# Reading the interface between a minibinder and an S1 motif protein

The starting design is a 70-residue, three-helix minibinder that lies against a Neisseriaceae S1 motif domain-containing protein, mainly through its third helix. All structures here, and the effects of all edits, are computed rather than measured.

Target sequence: MQAIIIDQTYYIYGVLKMQAIQHYGIVISWFQDKQLGVVRDKDDTGSRLLLLAADLPAGYREPKVGDEITYIAGTDDKNRPCALSPAPVVQANPAARAGDVVKEGDIVRIKVGMWDIKKNGGFGMLASEPEIPVFALGQHLNQFNVPQVGDVLKGRLKRHNNGQWLLTDIDILYPETEQ

Starting design: QSEFTEELDRFVARLLDGGDAIYRRVRRRARERSGDGFDEEDVQVEFFSVLYQRGREEFLRWLRRLRRRR

Modelled complex:
Amino acid sequence: MQAIIIDQTYYIYGVLKMQAIQHYGIVISWFQDKQLGVVRDKDDTGSRLLLLAADLPAGYREPKVGDEITYIAGTDDKNRPCALSPAPVVQANPAARAGDVVKEGDIVRIKVGMWDIKKNGGFGMLASEPEIPVFALGQHLNQFNVPQVGDVLKGRLKRHNNGQWLLTDIDILYPETEQ
Amino acid sequence: QSEFTEELDRFVARLLDGGDAIYRRVRRRARERSGDGFDEEDVQVEFFSVLYQRGREEFLRWLRRLRRRR
Repeated sequence: MQAIIIDQTYYIYGVLKMQAIQHYGIVISWFQDKQLGVVRDKDDTGSRLLLLAADLPAGYREPKVGDEITYIAGTDDKNRPCALSPAPVVQANPAARAGDVVKEGDIVRIKVGMWDIKKNGGFGMLASEPEIPVFALGQHLNQFNVPQVGDVLKGRLKRHNNGQWLLTDIDILYPETEQ
Repeated sequence: QSEFTEELDRFVARLLDGGDAIYRRVRRRARERSGDGFDEEDVQVEFFSVLYQRGREEFLRWLRRLRRRR
């Protein structure tokens, strides 16, 4: 069902110093062999902007999924949405650890944080690393039960084409089955 | 603990408020990019990513709290 986070420091001003044109985004995919990826704006998660290797600053040549960047929204030469002037945001514990901690095909357990019956899906966190979100969709459940907040799901990790971790081949683990 | 559960329910309700509008916007943008051939699974994953980001820090605080109370 639900989970709430209590200890987060609340900010209104501190993250918006360059408010007129600068955006904050998360790298949601990076394809090294194609030298491009996709950034999603932190404040508009429906957005998708190209991140081109040619635009990356020196010292930031291989973005990782989960990296936070600043950018200016614009278009490339083919009029596609593009993250211009991208620059990495230095973090003490960046989400880039998602790619370092787990990999495609891993069998993992997540604790459900939210489930929406109408949209048939939700998300949770890795049991081993709670800062790494994993998304799950009802069509990938092996059972007809509806997951609830706090349930443990076991499944196989897939790197979805938008860069998020998606759980597949999902079993809901109940206390009796966990014994 | 009932106060905790009620507070959690109110937070989730706030998180989901406007969710249908967000879903429609995500779906509309997918259609604009790919026409009628867009993958609905992509829309679902994007939608839940939006919800996660709206409540990320509060969600993590609750998760840490739940682990301690276990």

On binder helix 3, F48 settles among target M114, D116, K119 to G122, F135 and L137, while Y52 meets target F123, M125, P133 and F135. Binder V45, F47, S49 and L51 fill in around them, and E41, D42 and Q44 supply hydrogen bonds. From helix 2, D20 forms salt bridges with target K118 and K119, and Y23 leans on K119.

Each design is made from the current lead, the best so far, and compared with it.

## Helix 3 and the target's L137 patch

What does V12L+E41K+E57I do to the starting design?

Computed binding goes down sharply. Binder E41 normally rests against target L137 and hydrogen-bonds to H140, whereas V12 and E57 have no consistent partner. The edited binder cannot be placed reliably. Reversing the charge at 41 plausibly spoils the histidine contact, though the three edits are not separated.

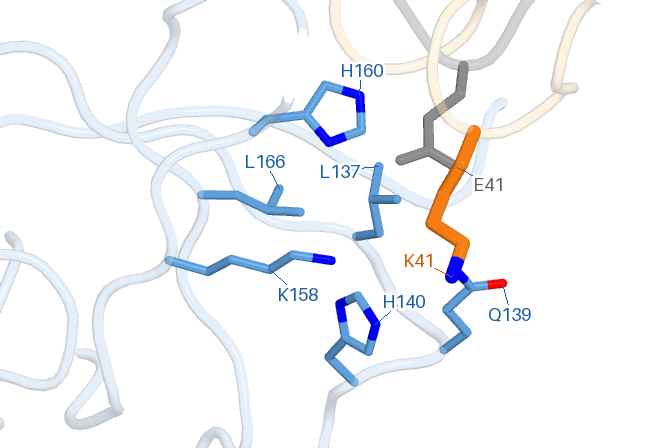
E41K is shown with the old side chain in gray, the new one in orange, and target residues including L137, Q139 and H140 in blue. Throughout, dashed lines are the polar contacts of just the one model drawn; the discussion ignores those that don't recur across predictions.

How does L8V+E57Y+R70V fare?

It ranks about the same and is not kept. The binder moves somewhat, but none of these positions engages the target before or after, which may explain why even removing two charges matters little.

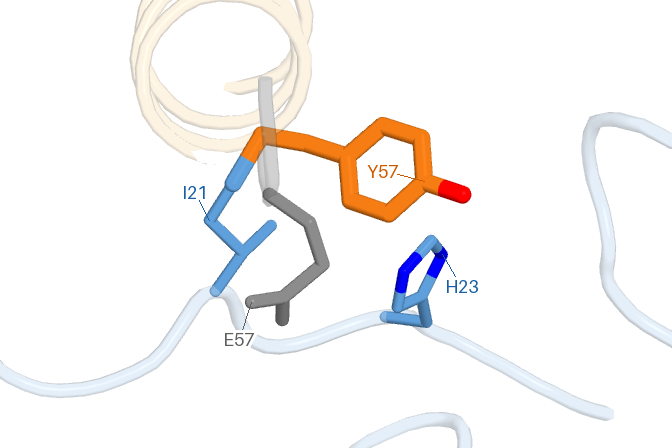
E57Y appears near target I21 and H23, with the old binder overlaid on the new pose.

What follows from Q44Y+F59Y+L63V?

Predicted binding is weaker. In the current lead, binder Q44 touches target L137 and hydrogen-bonds to Q139 and the K119 backbone, while F59 and L63 lie outside the interface. The new design has no dependable placement. A bulky tyrosine probably cannot reproduce the amide's bonds, but the other edits could also disturb the fold.

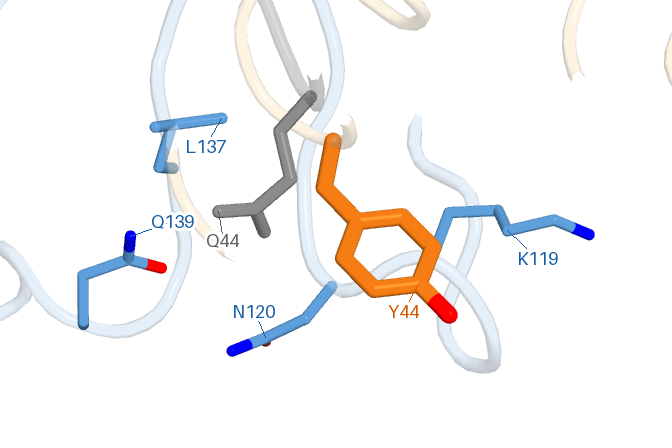
Q44Y is overlaid on the earlier pose beside target K119, N120, L137 and Q139.

Where does E41F+S49L+E57Y rank?

It ranks far lower, and its position on the target is uncertain. Phenylalanine cannot make binder E41's hydrogen bond to target H140, and leucine adds bulk where S49 meets target F135. Since E57Y also appeared in a neutral design, the other two edits are likelier causes. Both replacements of E41 accompany large drops, though neither is tested alone.

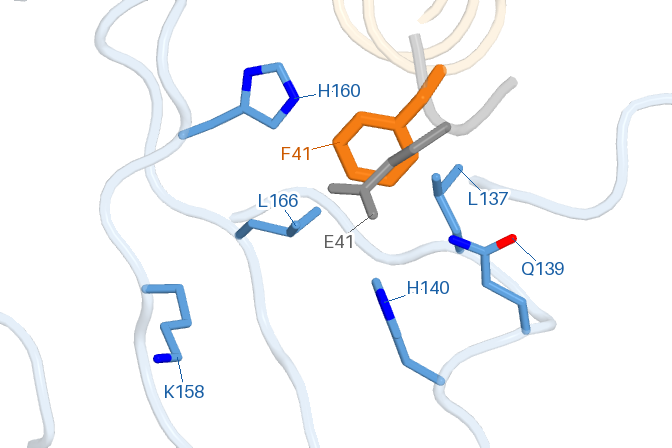
E41F is shown with target L137, Q139, H140 and H160.

## The interface rim and target H160

What happens with L16V alone?

Computed binding holds about level, so the current lead stays. Binder L16 only grazes target M114 and D116, and the shorter valine gives that up. The binder resettles, bringing its F59 against the target's own L16. The original light contact seems dispensable here.

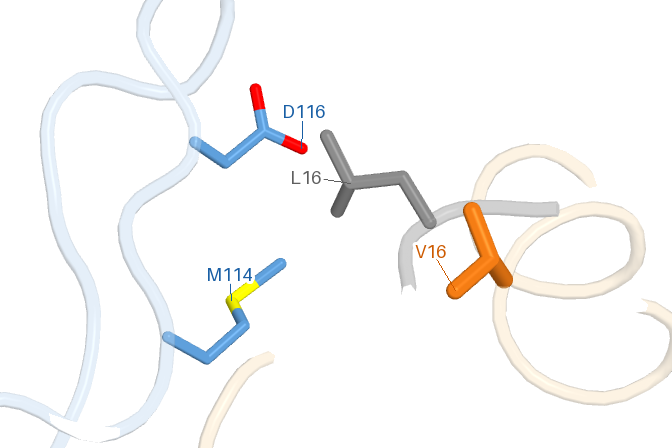
L16V is shown beside target M114 and D116.

How does E7V compare?

The edit is computed to be neutral and is left behind. Neither side chain at this helix 1 position holds on to the target. An adjusted placement puts binder L8 against target Y13 and binder F11 against target L16, showing that added contacts need not raise the ranking.

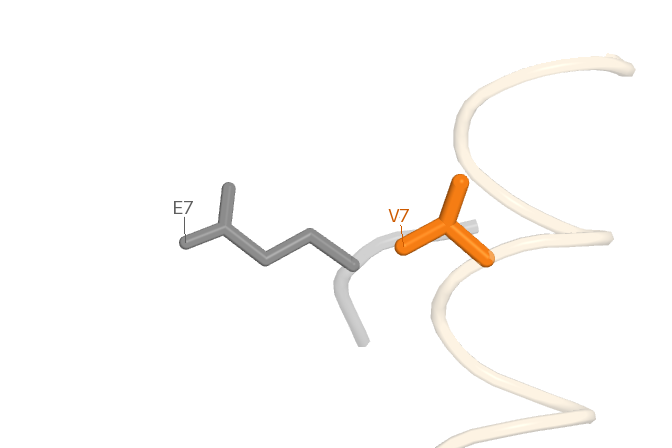
E7V is shown with the old binder overlaid on the new pose and no target residue close enough to draw.

What is the effect of R61L?

Predicted binding is essentially unchanged, and R61 is retained. Although the binder moves, this helix 3 position stays out of the interface, so the added hydrophobic surface finds no target partner.

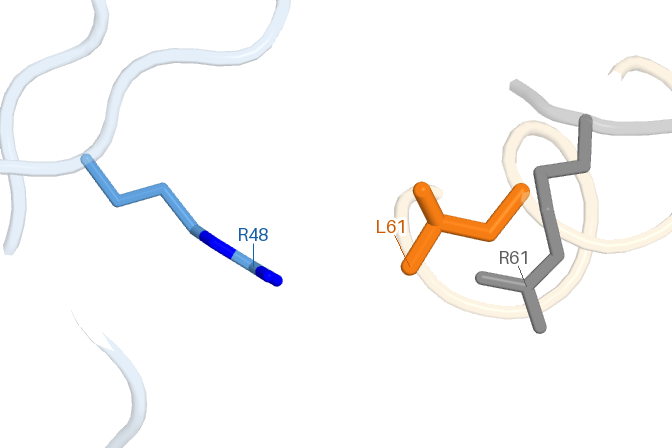
R61L appears near target R48, with the old binder overlaid on the new pose.

What does D42G do?

The design is less likely to bind, by the model. Binder D42 hydrogen-bonds to target H160, and with glycine there no trustworthy arrangement emerges. This single edit shows that the position matters. The cause may be the missing bond, glycine's tendency to loosen helices, or both.

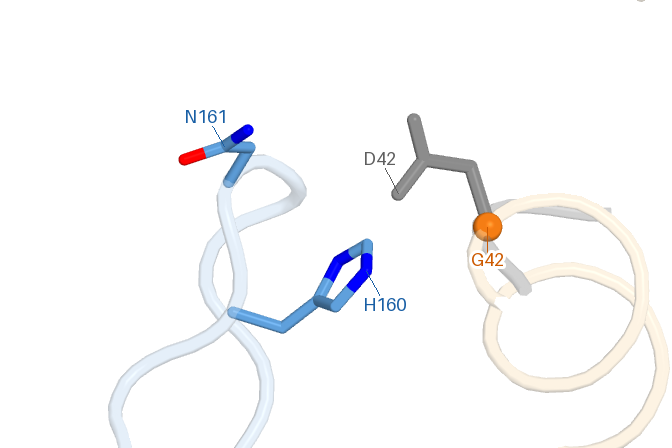
D42G is shown beside target H160 and N161.

How does R29H turn out?

It ranks alongside the current lead without replacing it. On helix 2, neither arginine nor histidine makes lasting contact with the target. The binder's F59 again moves against target L16, with no evident benefit.

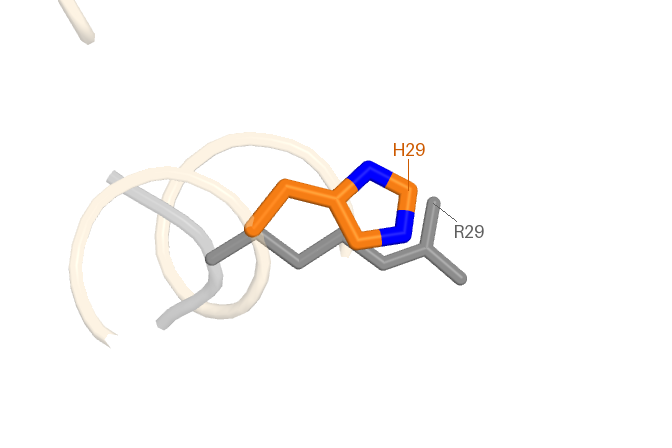
R29H is shown with the old binder overlaid on the new pose and no target residue within drawing range.

## The target's strand surface

What comes of V45H+E46D+Y52F?

The combination is computed to be strongly unfavorable. In the current lead, binder V45 nestles against target H160 and L166, E46 brushes target N162, and Y52 covers the target patch around F123 and F135. The edits add polar bulk, shorten an acid and remove a hydroxyl. With no reliable structure for the new complex, the loss cannot be assigned to any one of them.

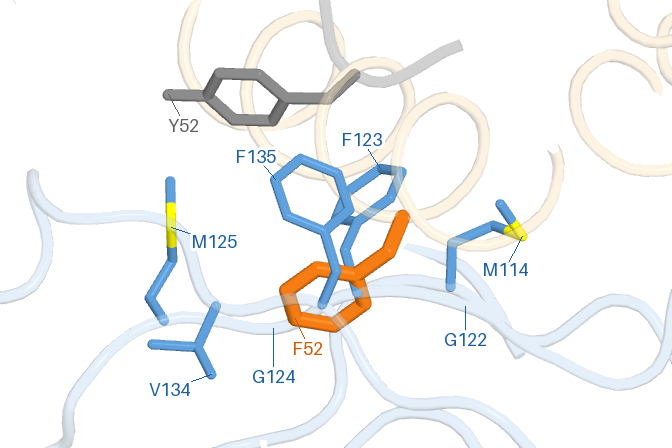
Y52F is overlaid on the earlier pose near target residues including F123, M125 and F135.

Where does E7L+L51M+R67K land?

Computed binding stays about where it was, and none of the edits is carried forward. Binder L51 lies against target M114, whereas methionine only skims target F123. Positions 7 and 67 remain unengaged, and binder F59 shifts onto target L16. Position 51 appears to tolerate a flexible hydrophobic side chain.

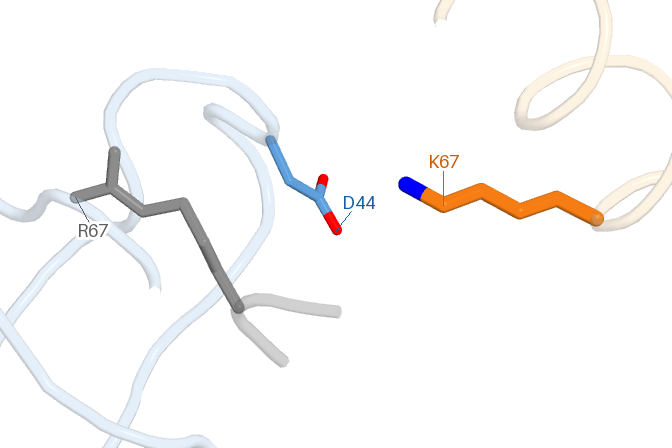
R67K appears near target D44, with the old binder overlaid on the new pose.

What does F47Y change?

Predicted binding is stronger, and this design becomes the current lead. The binder's ring still rests on target K119, and the added hydroxyl hydrogen-bonds to target D116. A shift also brings binder L8 to target V149. Tyrosine seems to suit this spot by covering lysine's hydrocarbon stem while offering a donor to the neighboring carboxylate.

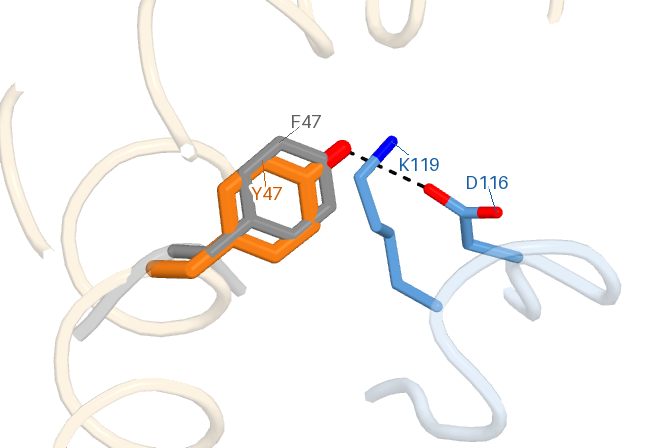
F47Y is shown with target D116 and K119.

With Y47 in place, how does D9W fare?

It ranks higher, so W9 joins the current lead. Binder D9 had no regular partner, but tryptophan spreads across target G113, F123, G124 and M125. The glycines probably leave room for its flat ring between hydrophobic neighbors.

As the binder adjusts, its Q1 meets target K111, V12 meets target F123, and E46 hydrogen-bonds to target N162. Binder L8, V45 and L51 lose touch with target V149, Q164 and M114, respectively.

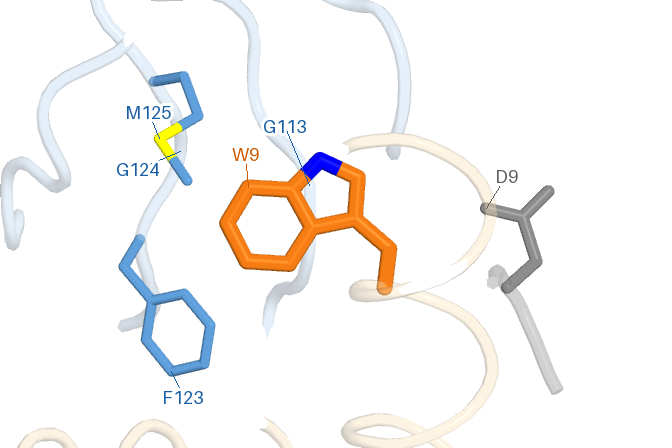
D9W is shown with target G113, F123, G124 and M125, with the old binder overlaid on the new pose.

## The middle and far end of helix 3

What results from Q44D+W62L+R67Y?

Computed binding goes down, and the edits are dropped. The binder sits differently, with its Y67 newly against target P130 and position 62 still unengaged. Binder D44 keeps contact with target L137 but loses glutamine's hydrogen bonds to Q139 and the K119 backbone. Together with Q44Y, this suggests that glutamine's reach and amide matter, although both edits come with others.

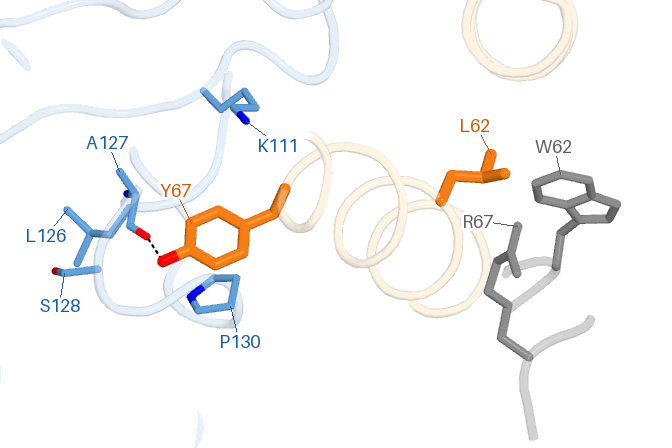
R67Y and W62L appear near target residues including K111, L126 and P130, with the old binder overlaid on the new pose.

How does R56M+R67Q+R70Q compare?

Predicted binding is much stronger, and all three edits enter the current lead. None of the arginines had a stable target contact. Now binder Q67 lies against T9 and Y13 in the target's N-terminal helical region, Q70 lightly touches target I6, and M56 remains outside the interface. The binder also shifts its L51 onto target F123 and its L63 onto target I12.

Shedding long, positive side chains may let the end of helix 3 approach this largely hydrophobic surface. No single edit can be given the credit.

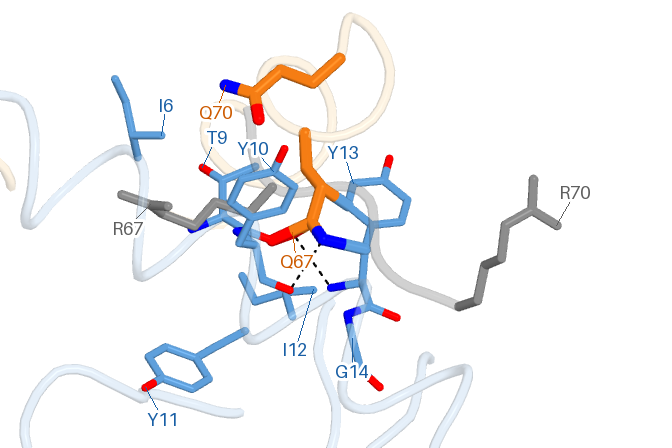
R67Q and R70Q appear near target residues including I6, T9, I12 and Y13, with the old binder overlaid on the new pose.

What is the effect of L51F?

The edit is computed to be unfavorable, so leucine stays. Binder L51 contacts target F123, and phenylalanine reaches both F123 and M114, so the contacts alone do not explain the decline. A rigid ring may fit less comfortably than leucine or the methionine tolerated in an earlier background.

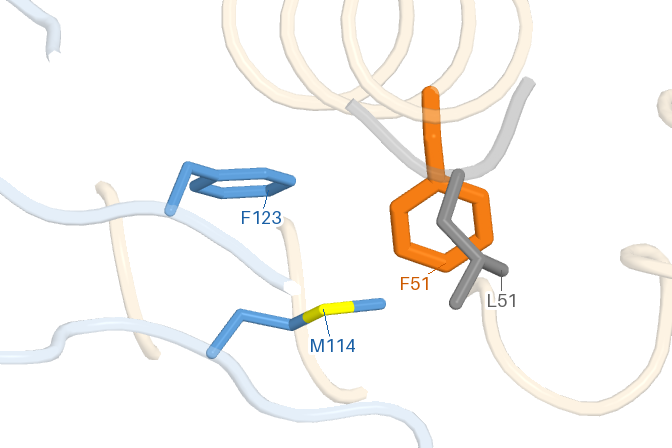
L51F is shown beside target M114 and F123.

## The whole interface

The best design overall is D9W+F47Y+R56M+R67Q+R70Q. It ranks far higher than the start, and its interface is predicted with confidence.

Final sequence: QSEFTEELWRFVARLLDGGDAIYRRVRRRARERSGDGFDEEDVQVEYFSVLYQRGMEEFLRWLRRLQRRQ

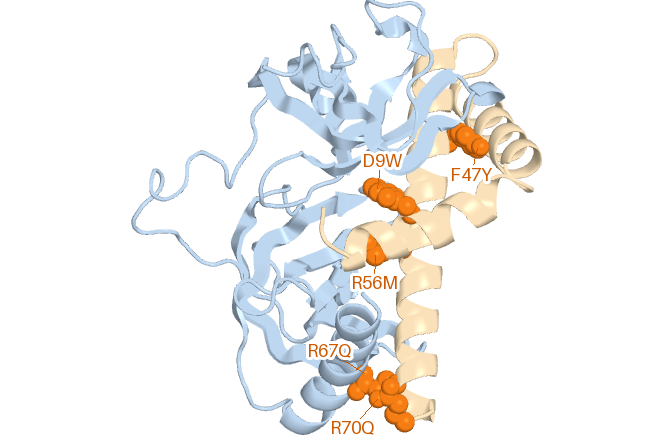
The final complex is shown with the target in pale blue, the binder in pale orange, and side chains that differ from the start as orange spheres.

The predictions favor a binder that covers the target's strand surface with aromatic side chains. Binder F48 and Y52 form the center, though neither is tested alone, and W9 extends the cover over target G113, F123, G124 and M125. At binder position 47, tyrosine is preferred, pairing a ring for target K119 with a hydroxyl for D116. At 51, leucine is favored over phenylalanine.

Around this center, the favored designs keep their polar partners: binder D20 for target K118 and K119, E41 for H140, D42 for H160, and Q44 for Q139 and the backbone near K119. Uncharged residues at binder 56, 67 and 70 are favored as a set, with W62, L63 and Q67 meeting the target's N-terminal region.

The predictions argue against glycine at 42 and, less directly, against replacing E41 or Q44 or combining V45H+E46D+Y52F. Edits at positions that stay clear of the target, such as binder 7, 29 and 61, offer little computed gain.